# Fitting a helical minibinder to a DUF4326 protein

The target is a DUF4326 domain-containing protein, or possibly one domain of it: MSDQNRTNRRRRERLQKAIHRAGFFQARDRACLLAQTFGADKELINAIREMEPIDRSATVTIAAVTEPVRLQLARSKGFNLQRHSIEANGLSAVNVARPSRYGNPVTEQDFLELQAIWKEMGRKPIEGPWQQHAVRCFDAWLGGEFAELGKPPTAAEIRRDLKGKNLACWCKPGDPCHADILLEIANGPDTANDIAGRRC

The site in question combines helices and loops, with both nonpolar and charged side chains. The binder has 76 residues and two helices, and starts as: DDDDEEEEEEEYMEEYFFLAQIVARKIEKEAERLLKKAKSRKSKEEIIRRAAEKLERVFERMQEKMEEFLEALESQ

Predicted starting complex, target first:
């Protein structure tokens, strides 16, 4: 859980460093070629060749490499969401589980009741995890098609309240969760944040 | 592929109807909850009327989506 988030962050950091180093070495080699072409003395060419890249990992803006993630809430003694969130990637957290206004209005109980109705009608069981269906309900609810469940937050409200923050809910890591949709809307490009442009 | 897009639309429509059934059930449950607390016949009748109106709108929306889907298929 938090180990997986830590591993993913380390992978991103290594990739960023590798890209930066590759660009530096390409620039150094080009400078050496230019210096050779224009007859620079051997001492200057050697000085260029011996240059080392500036370690940008210490000066890179953390916001550029720190991606907000989903966190699992816990009931264990001593659990503190903000501490857990800071330990994960340095970002603060928002709880988006019900009864938060950002909670999913569709619950596991709704799914269980629908499944029981289908069984009594002689229909096949509903395929797939209920969380996947609940996430689709949440996506549709954000689009305004099911305002009977309450007024959904707008894309602007989601971005205002949730951008740059880890989002916490009870869902197990790996399960489909409405928090993933909120992360995408809050932190994606402006065109991706337009709920009207999202697929219903 | 055009065939793949048509299958995606059919799956979306089936999922849309699944979601509408969940919404309808939630409307019914809220009405049942209110009916248990209602004190007068007129209050109960109003609760049922409002629930019926909400259910009708959900099914009207389902009809509109079905018509849009069928038009898209026919127009190619």
């Amino acid at each position: 859980m938090s180990d997986q988030n830590r591993t993913n962050r380390r992978r991103r950091e290594r990739l960023q460093k590798a890209i930066h180093r590759a660009g530096f070495f390409q620039a150094r080699d080009r400078a050496c070629l230019l210096a050779q072409t224009f007859g620079a003395d051997k001492e200057l060419i050697n000085a260029i060749r011996e240059m080392e890249p500036i370690d940008r990992s210490a000066t890179v803006t953390i916001a550029a490499v720190t991606e907000p993630v989903r966190l699992q809430l816990a009931r264990s003694k001593g659990f503190n969401l903000q501490r857990h969130s800071i330990e994960a990637n340095g970002l603060s957290a928002v709880n988006v589980a019900r009864p938060s206004r950002y909670g999913n209005p569709v619950t596991e109980q709704d799914f269980l009741e629908l499944q029981a109705i289908w069984k009594e009608m002689g229909r096949k069981p509903i395929e797939g995890p209920w969380q996947q269906h609940a996430v689709r309900c949440f996506d549709a609810w954000l689009g305004g098609e099911f305002a009977e469940l309450g007024k959904p937050p707008t894309a602007a409200e989601i971005r205002r309240d949730l951008k740059g923050k880890n989002l916490a809910c009870w869902c197990k890591p790996g399960d489909p969760c409405h928090a993933d949709i909120l992360l995408e809307i809050a932190n994606g490009p402006d065109t991706a944040n337009d709920i009207a442009g999202r697929r219903c | 592929d055009d065939d793949d897009e048509e299958e995606e639309e059919e799956e979306y429509m089936e999922e849309y109807f699944f979601l509408a059934q969940i919404v309808a059930r939630k409307i019914e449950k809220e009405a049942e909850r209110l009916l248990k607390k209602a004190k007068s016949r007129k209050s109960k009748e109003e609760i049922i009327r409002r629930a019926a109106e909400k259910l009708e709108r959900v099914f009207e929306r389902m009809q509109e989506k079905m018509e849009e889907f069928l038009e898209a298929l026919e127009s190619q």

All structures and outcomes here are computed, not measured, with each effect judged by comparing predicted interfaces. Each variant adds mutations to the running best, the best binder design up to that point.

## The middle of helix 1

What happens on changing glutamine 21 to tyrosine and isoleucine 27 to arginine?

The variant is a poorer predicted binder than the start and is set aside. Neither design docks reliably, so there are no contacts to explain the difference.

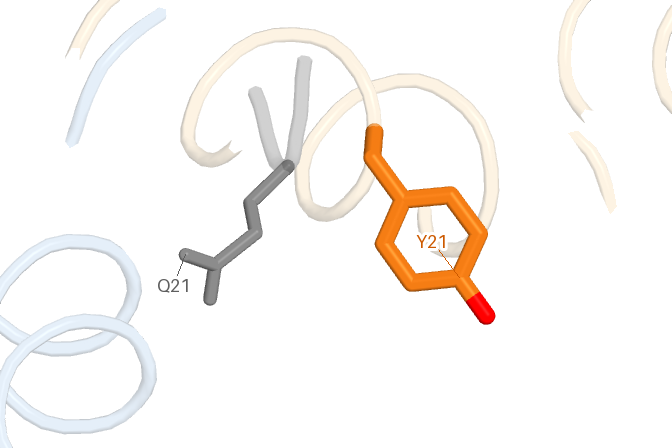
Glutamine 21 to tyrosine, with the old side chain gray and the new one orange; target residues, blue in close-ups, are too distant to appear. Dashes in these pictures mark polar contacts in a single prediction; some don't hold up in repeat predictions, and the text doesn't count them.

How does the design fare with lysine 26 to tyrosine and, in helix 2, lysine 65 to asparagine?

This too is a poorer predicted binder, leaving the start as the running best. Its placement on the target is uncertain, and so is the cause.

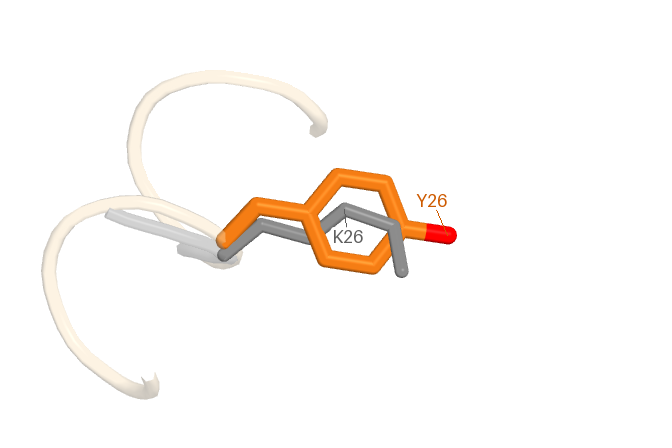
Lysine 26 to tyrosine, with no target residue near enough to draw.

What does phenylalanine 18 to isoleucine do on its own?

It makes a better predicted binder, which becomes the running best. The binder now takes up a well-defined position, with its Ile18 against the target's Trp118 and Ile126. A compact nonpolar side chain plausibly suits these greasy neighbours, though without a reliable earlier placement, the contacts cannot say why phenylalanine fares worse.

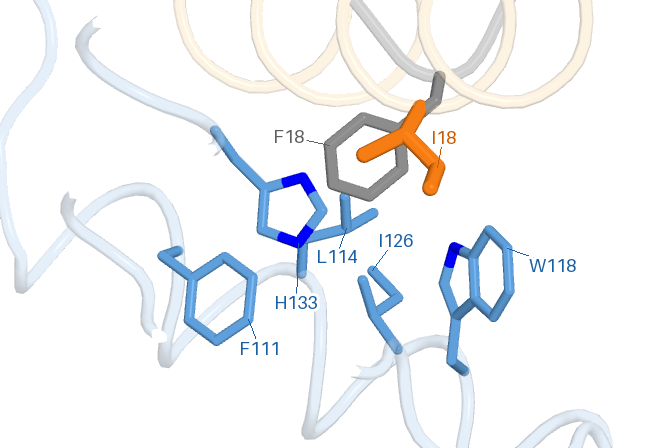
Phenylalanine 18 to isoleucine, beside the target's Phe111, Leu114, Trp118, Ile126 and His133.

One turn along, what follows from isoleucine 22 to methionine?

The result is a better predicted binder, and the mutation is kept. The binder's Ile22 touches the target's Val106 and Leu114; Met22 retains these and also reaches Asp110, Phe111 and His133. Its longer, flexible chain probably fills a space that branched isoleucine cannot. Nearby, binder Leu19 now meets target His133, and binder Gln21 meets target Trp118.

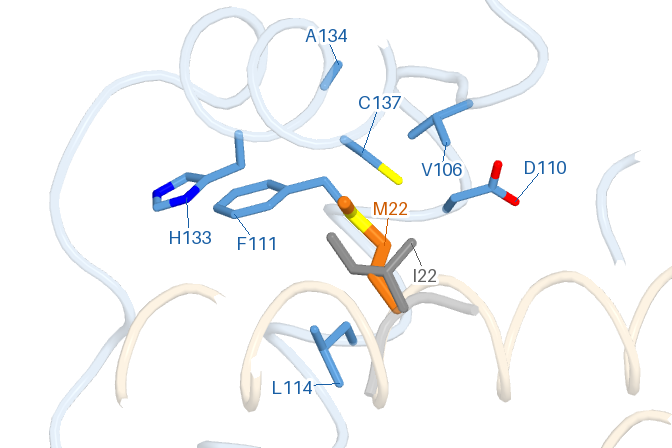
Isoleucine 22 to methionine, among target residues including Val106, Asp110, Phe111, Leu114 and His133.

## Helices 1 and 2 along the target's loops

What is the combined effect of glutamate 9 to leucine, valine 23 to alanine and arginine 61 to phenylalanine?

The variant is a far poorer predicted binder and is dropped. In the running best, Val23 rests on the target's Phe146 and Leu149, Arg61 in helix 2 forms a salt bridge with target Glu145, and Glu9 only grazes target Arg199. The variant no longer docks convincingly. Reduced nonpolar bulk at 23 and the missing charge at 61 are both plausible causes, but they cannot be separated.

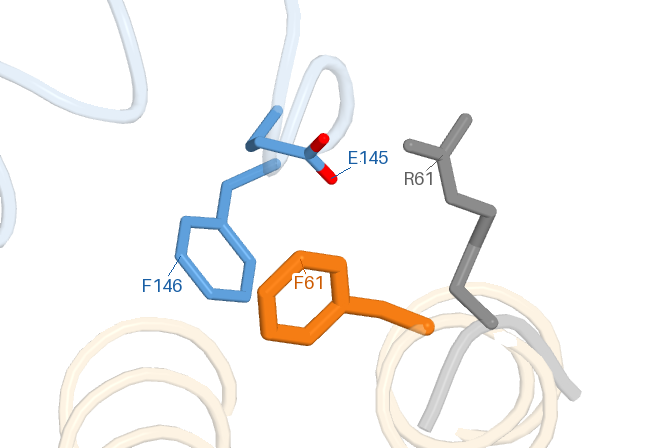
Arginine 61 to phenylalanine, near the target's Glu145 and Phe146.

What about isoleucine 18 to phenylalanine, together with phenylalanine 59 to alanine and leucine 70 to glutamate?

This gives a better predicted binder, and all three mutations carry forward. Like Ile18, the binder's Phe18 lies against target Trp118 and Ile126, but its ring extends to Phe111, Leu114 and Gln115. Positions 59 and 70, in helix 2, have no lasting target contact before or after.

The binder shifts, bringing its Glu14 onto target Trp118 and Ile126 and its Glu15 onto target His133. Its Tyr16, Leu19 and Arg25 part from target Glu145, Arg136 and Glu113, respectively. Since removing Phe18 helps in the starting design, the ring's value may depend on its surroundings, which now include Met22. The helix 2 mutations could also account for the gain.

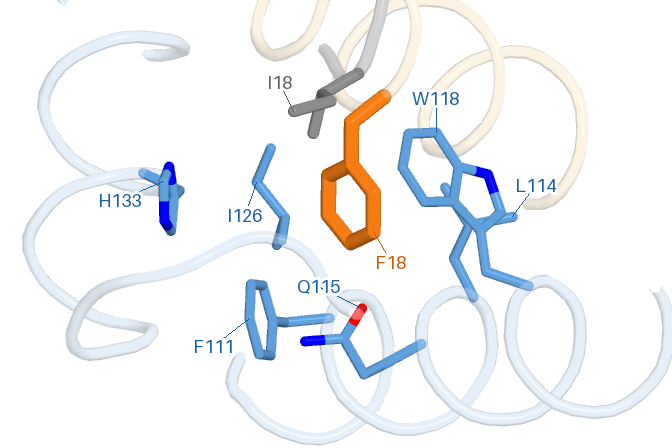
Isoleucine 18 to phenylalanine, with the target's Phe111, Leu114, Gln115, Trp118, Ile126 and His133.

How do valine 23 to lysine and arginine 61 to histidine affect the design?

They yield a much poorer predicted binder, so the running best stands. Before, binder Val23 covers target Phe146 and Leu149, and binder Arg61 pairs with target Glu145 and Glu148; afterward, no dependable placement emerges. Lysine would put a charge against a nonpolar patch, while the shorter, mostly neutral histidine would replace arginine's salt bridges poorly. Either could be responsible.

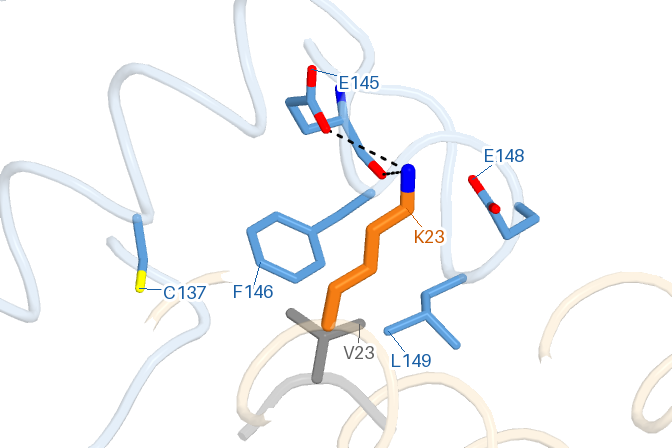
Valine 23 to lysine, facing the target's Cys137, Glu145, Phe146, Glu148 and Leu149.

What comes of isoleucine 27 to tyrosine alone?

A far poorer predicted binder results, and Ile27 stays. The binder's isoleucine leans on target Glu148. Tyrosine does too, and adds hydrogen bonds to the backbone of target Glu148 and Leu149, so these contacts do not explain the loss. The binder moves, however, which suggests that making room for the ring disturbs the wider fit.

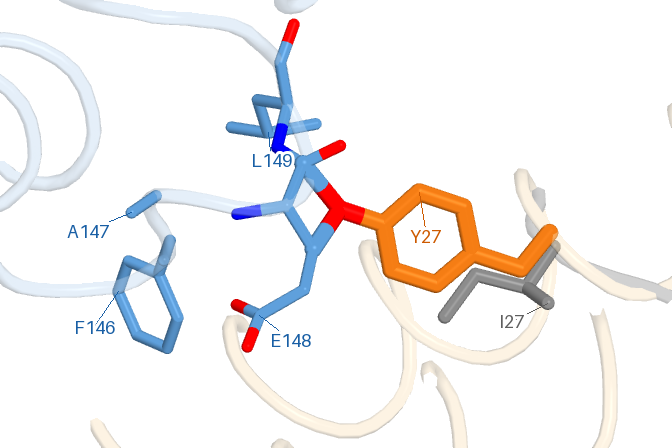
Isoleucine 27 to tyrosine, by the target's Phe146, Ala147, Glu148 and Leu149.

## Around the target's His133, Glu113 and Asp110

What happens with leucine 19 to histidine and arginine 25 to asparagine, both in helix 1?

The pair makes a better predicted binder and a new running best. The binder's His19 keeps leucine's packing against target His133, Cys137 and Phe146, and adds a hydrogen bond to His133. Where binder Arg25 merely brushes target Ile117, Asn25 hydrogen-bonds to target Glu113.

As the binder repositions, its Glu15 loses a hydrogen bond to target His133 and its Lys29 loses a salt bridge to target Glu113. The new polar contacts may outweigh these losses, though neither mutation can be credited alone.

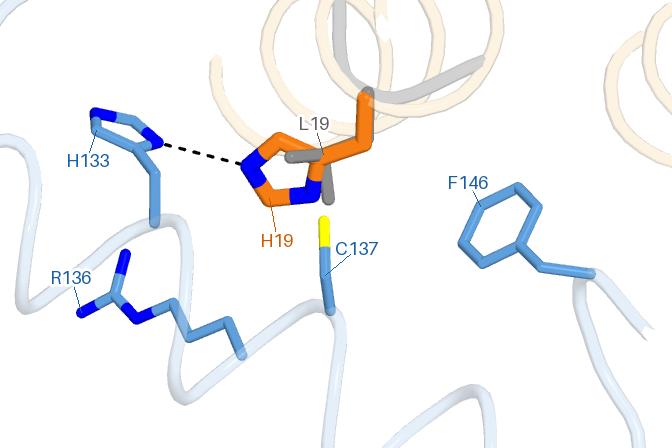
Leucine 19 to histidine, next to the target's His133, Arg136, Cys137 and Phe146.

How does a variant with glutamate 6 to aspartate, lysine 26 to glutamine and glutamate 60 to valine compare?

It is a much poorer predicted binder and is not kept. The binder's Lys26 forms a salt bridge with target Asp110, hydrogen-bonds to the backbone of target Pro105 and lies along target Leu149. Gln26 still contacts these residues but has neither the salt bridge nor the bond to Pro105.

Binder His19 and Ile27 also lose their hold on target Phe146 and Glu148, respectively, and new contacts from binder Asn25, Lys29 and Arg57 apparently fail to compensate. Because positions 6 and 60 make no consistent target contact in either design, the lost positive charge is the likeliest cause.

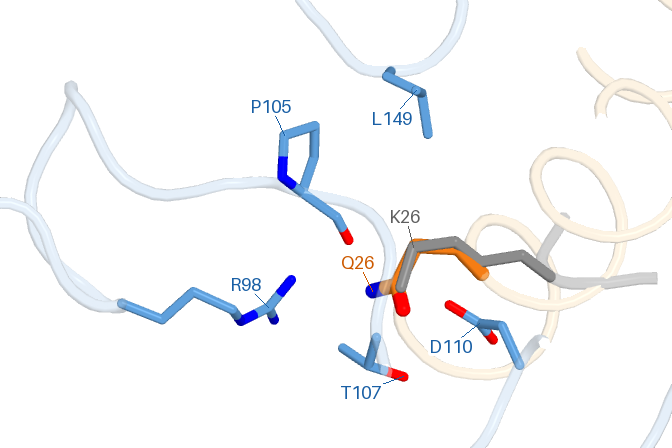
Lysine 26 to glutamine, amid the target's Arg98, Pro105, Thr107, Asp110 and Leu149.

## The target's Trp118 and the edges of the interface

What do glutamine 21 to leucine and glutamate 67 to glutamine bring?

Predicted binding is essentially unchanged, and the running best remains. The binder's Gln21 touches target Leu114 and hydrogen-bonds to target Trp118, whereas Leu21 packs against both as the binder shifts. Trading a hydrogen bond for nonpolar contact may be an even exchange. Position 67, in helix 2, has no stable target partner either way.

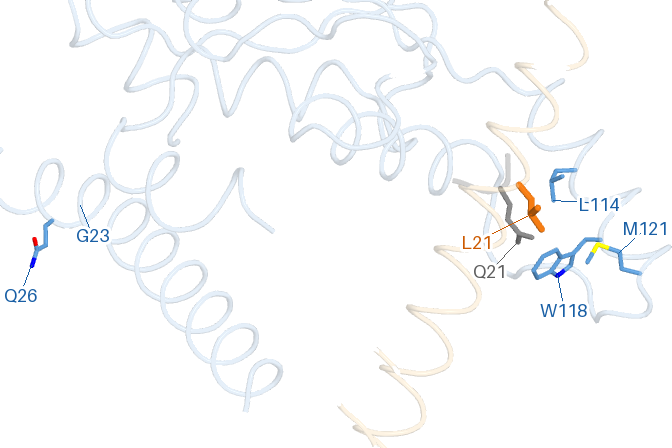
Glutamine 21 to leucine, with target residues including Leu114, Trp118 and Met121.

What results from glutamate 14 to asparagine, lysine 26 to proline and leucine 73 to methionine?

The variant is a far poorer predicted binder and is discarded. It cannot be placed reliably, whereas the running best holds Glu14 against target Trp118 and Ile126 and Lys26 against target Pro105, Asp110 and Leu149. Proline is the chief suspect, since it removes the charge and tends to break helices. The shorter Asn14 may contribute, while binder Leu73 has no regular contact to lose.

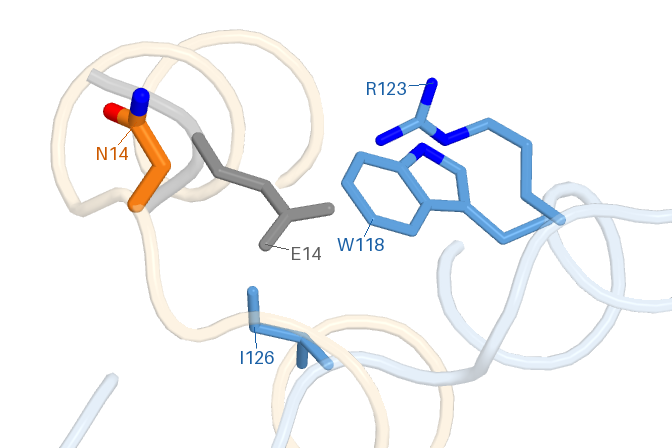
Glutamate 14 to asparagine, near the target's Trp118, Arg123 and Ile126.

How does the design respond to glutamine 21 to methionine with valine 58 to isoleucine?

It becomes a better predicted binder, and both mutations are kept. The binder's Met21 gives up glutamine's hydrogen bond but spans the target's Leu114, Trp118 and Met121. Leucine at this position lacks the contact with target Met121, so reach may matter more than greasiness alone.

In helix 2, Ile58 sits against target Glu148 as valine does, and may share the credit. The binder also shifts: its Glu15 regains the hydrogen bond to target His133, and its Arg61 loses the salt bridge to target Glu145.

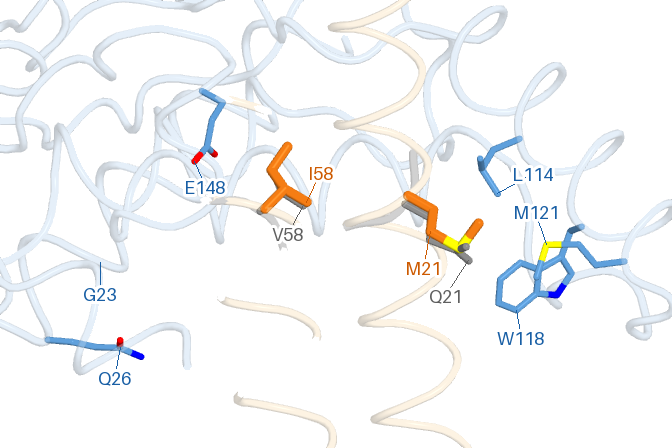
Glutamine 21 to methionine and valine 58 to isoleucine, with target residues including Leu114, Trp118, Met121 and Glu148.

What is the effect of phenylalanine 17 to leucine in helix 1?

The variant is a comparable predicted binder and is not adopted. Binder Phe17 has no persistent target contact, and Leu17 only skims target Trp118, which suggests a peripheral position. Binder Glu14 loses contact with target Ile126 at little apparent cost.

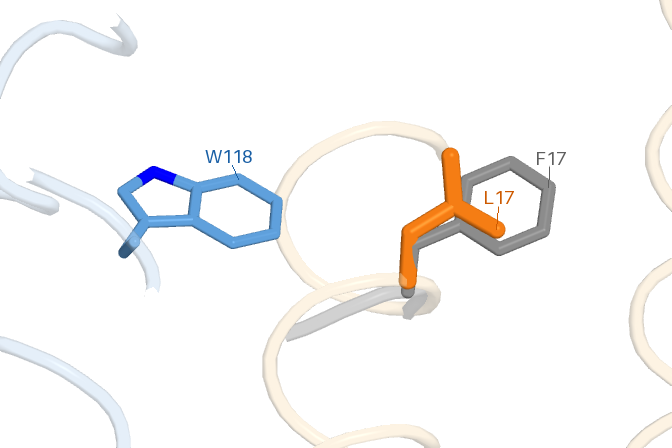
Phenylalanine 17 to leucine, beside the target's Trp118.

What follows from lysine 36 to glutamate in helix 1, with alanine 52 to glutamate and serine 75 to alanine in helix 2?

Predicted binding stays about level, so the running best is retained. None of the original residues engages the target steadily, and of the replacements only Glu52 does, at target Ala18. The binder shifts, bringing its Met66 and Glu70 to target Arg30 and its Phe69 to target Leu34. These additions outside the main site seem to offer no net benefit.

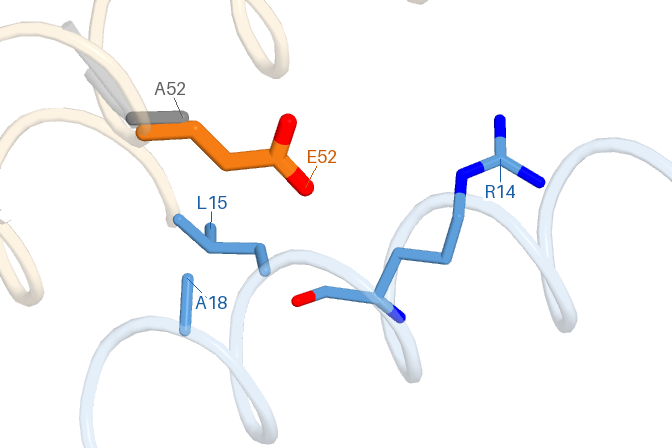
Alanine 52 to glutamate, near the target's Arg14, Leu15 and Ala18.

## The whole interface

The best design overall is the variant that introduces Met21 and Ile58, while carrying His19, Met22, Asn25, Ala59, Glu70 and the restored Phe18. It is a far better predicted binder than the start, with a confidently modelled interface.

Its sequence is: DDDDEEEEEEEYMEEYFFHAMMVANKIEKEAERLLKKAKSRKSKEEIIRRAAEKLERIAERMQEKMEEFEEALESQ

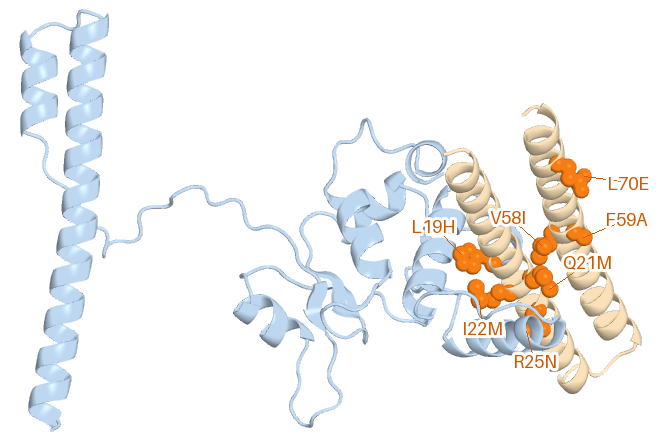
The final complex, with the target pale blue, the binder pale orange and side chains that differ from the start as orange spheres.

The predictions favor a nonpolar face on binder helix 1. Phe18 lies among the target's Phe111, Leu114, Trp118 and Ile126, long, flexible methionines at 21 and 22 flank target Leu114, and Val23 meets target Phe146 and Leu149. Of these choices, only Met22 has its benefit isolated by a single mutation.

Around that face, they favor matched polar partners: binder His19 for target His133, binder Asn25 for target Glu113, and a positive Lys26 for target Asp110. On helix 2, Arg57 and Arg61 complement the charge of target Glu148, while Ile58 packs against it.

They disfavor a bulky tyrosine at binder position 27. Judging from combined mutations, they also argue against shrinking or charging position 23, removing the positive charge at 26 or 61, and putting proline in the middle of helix 1.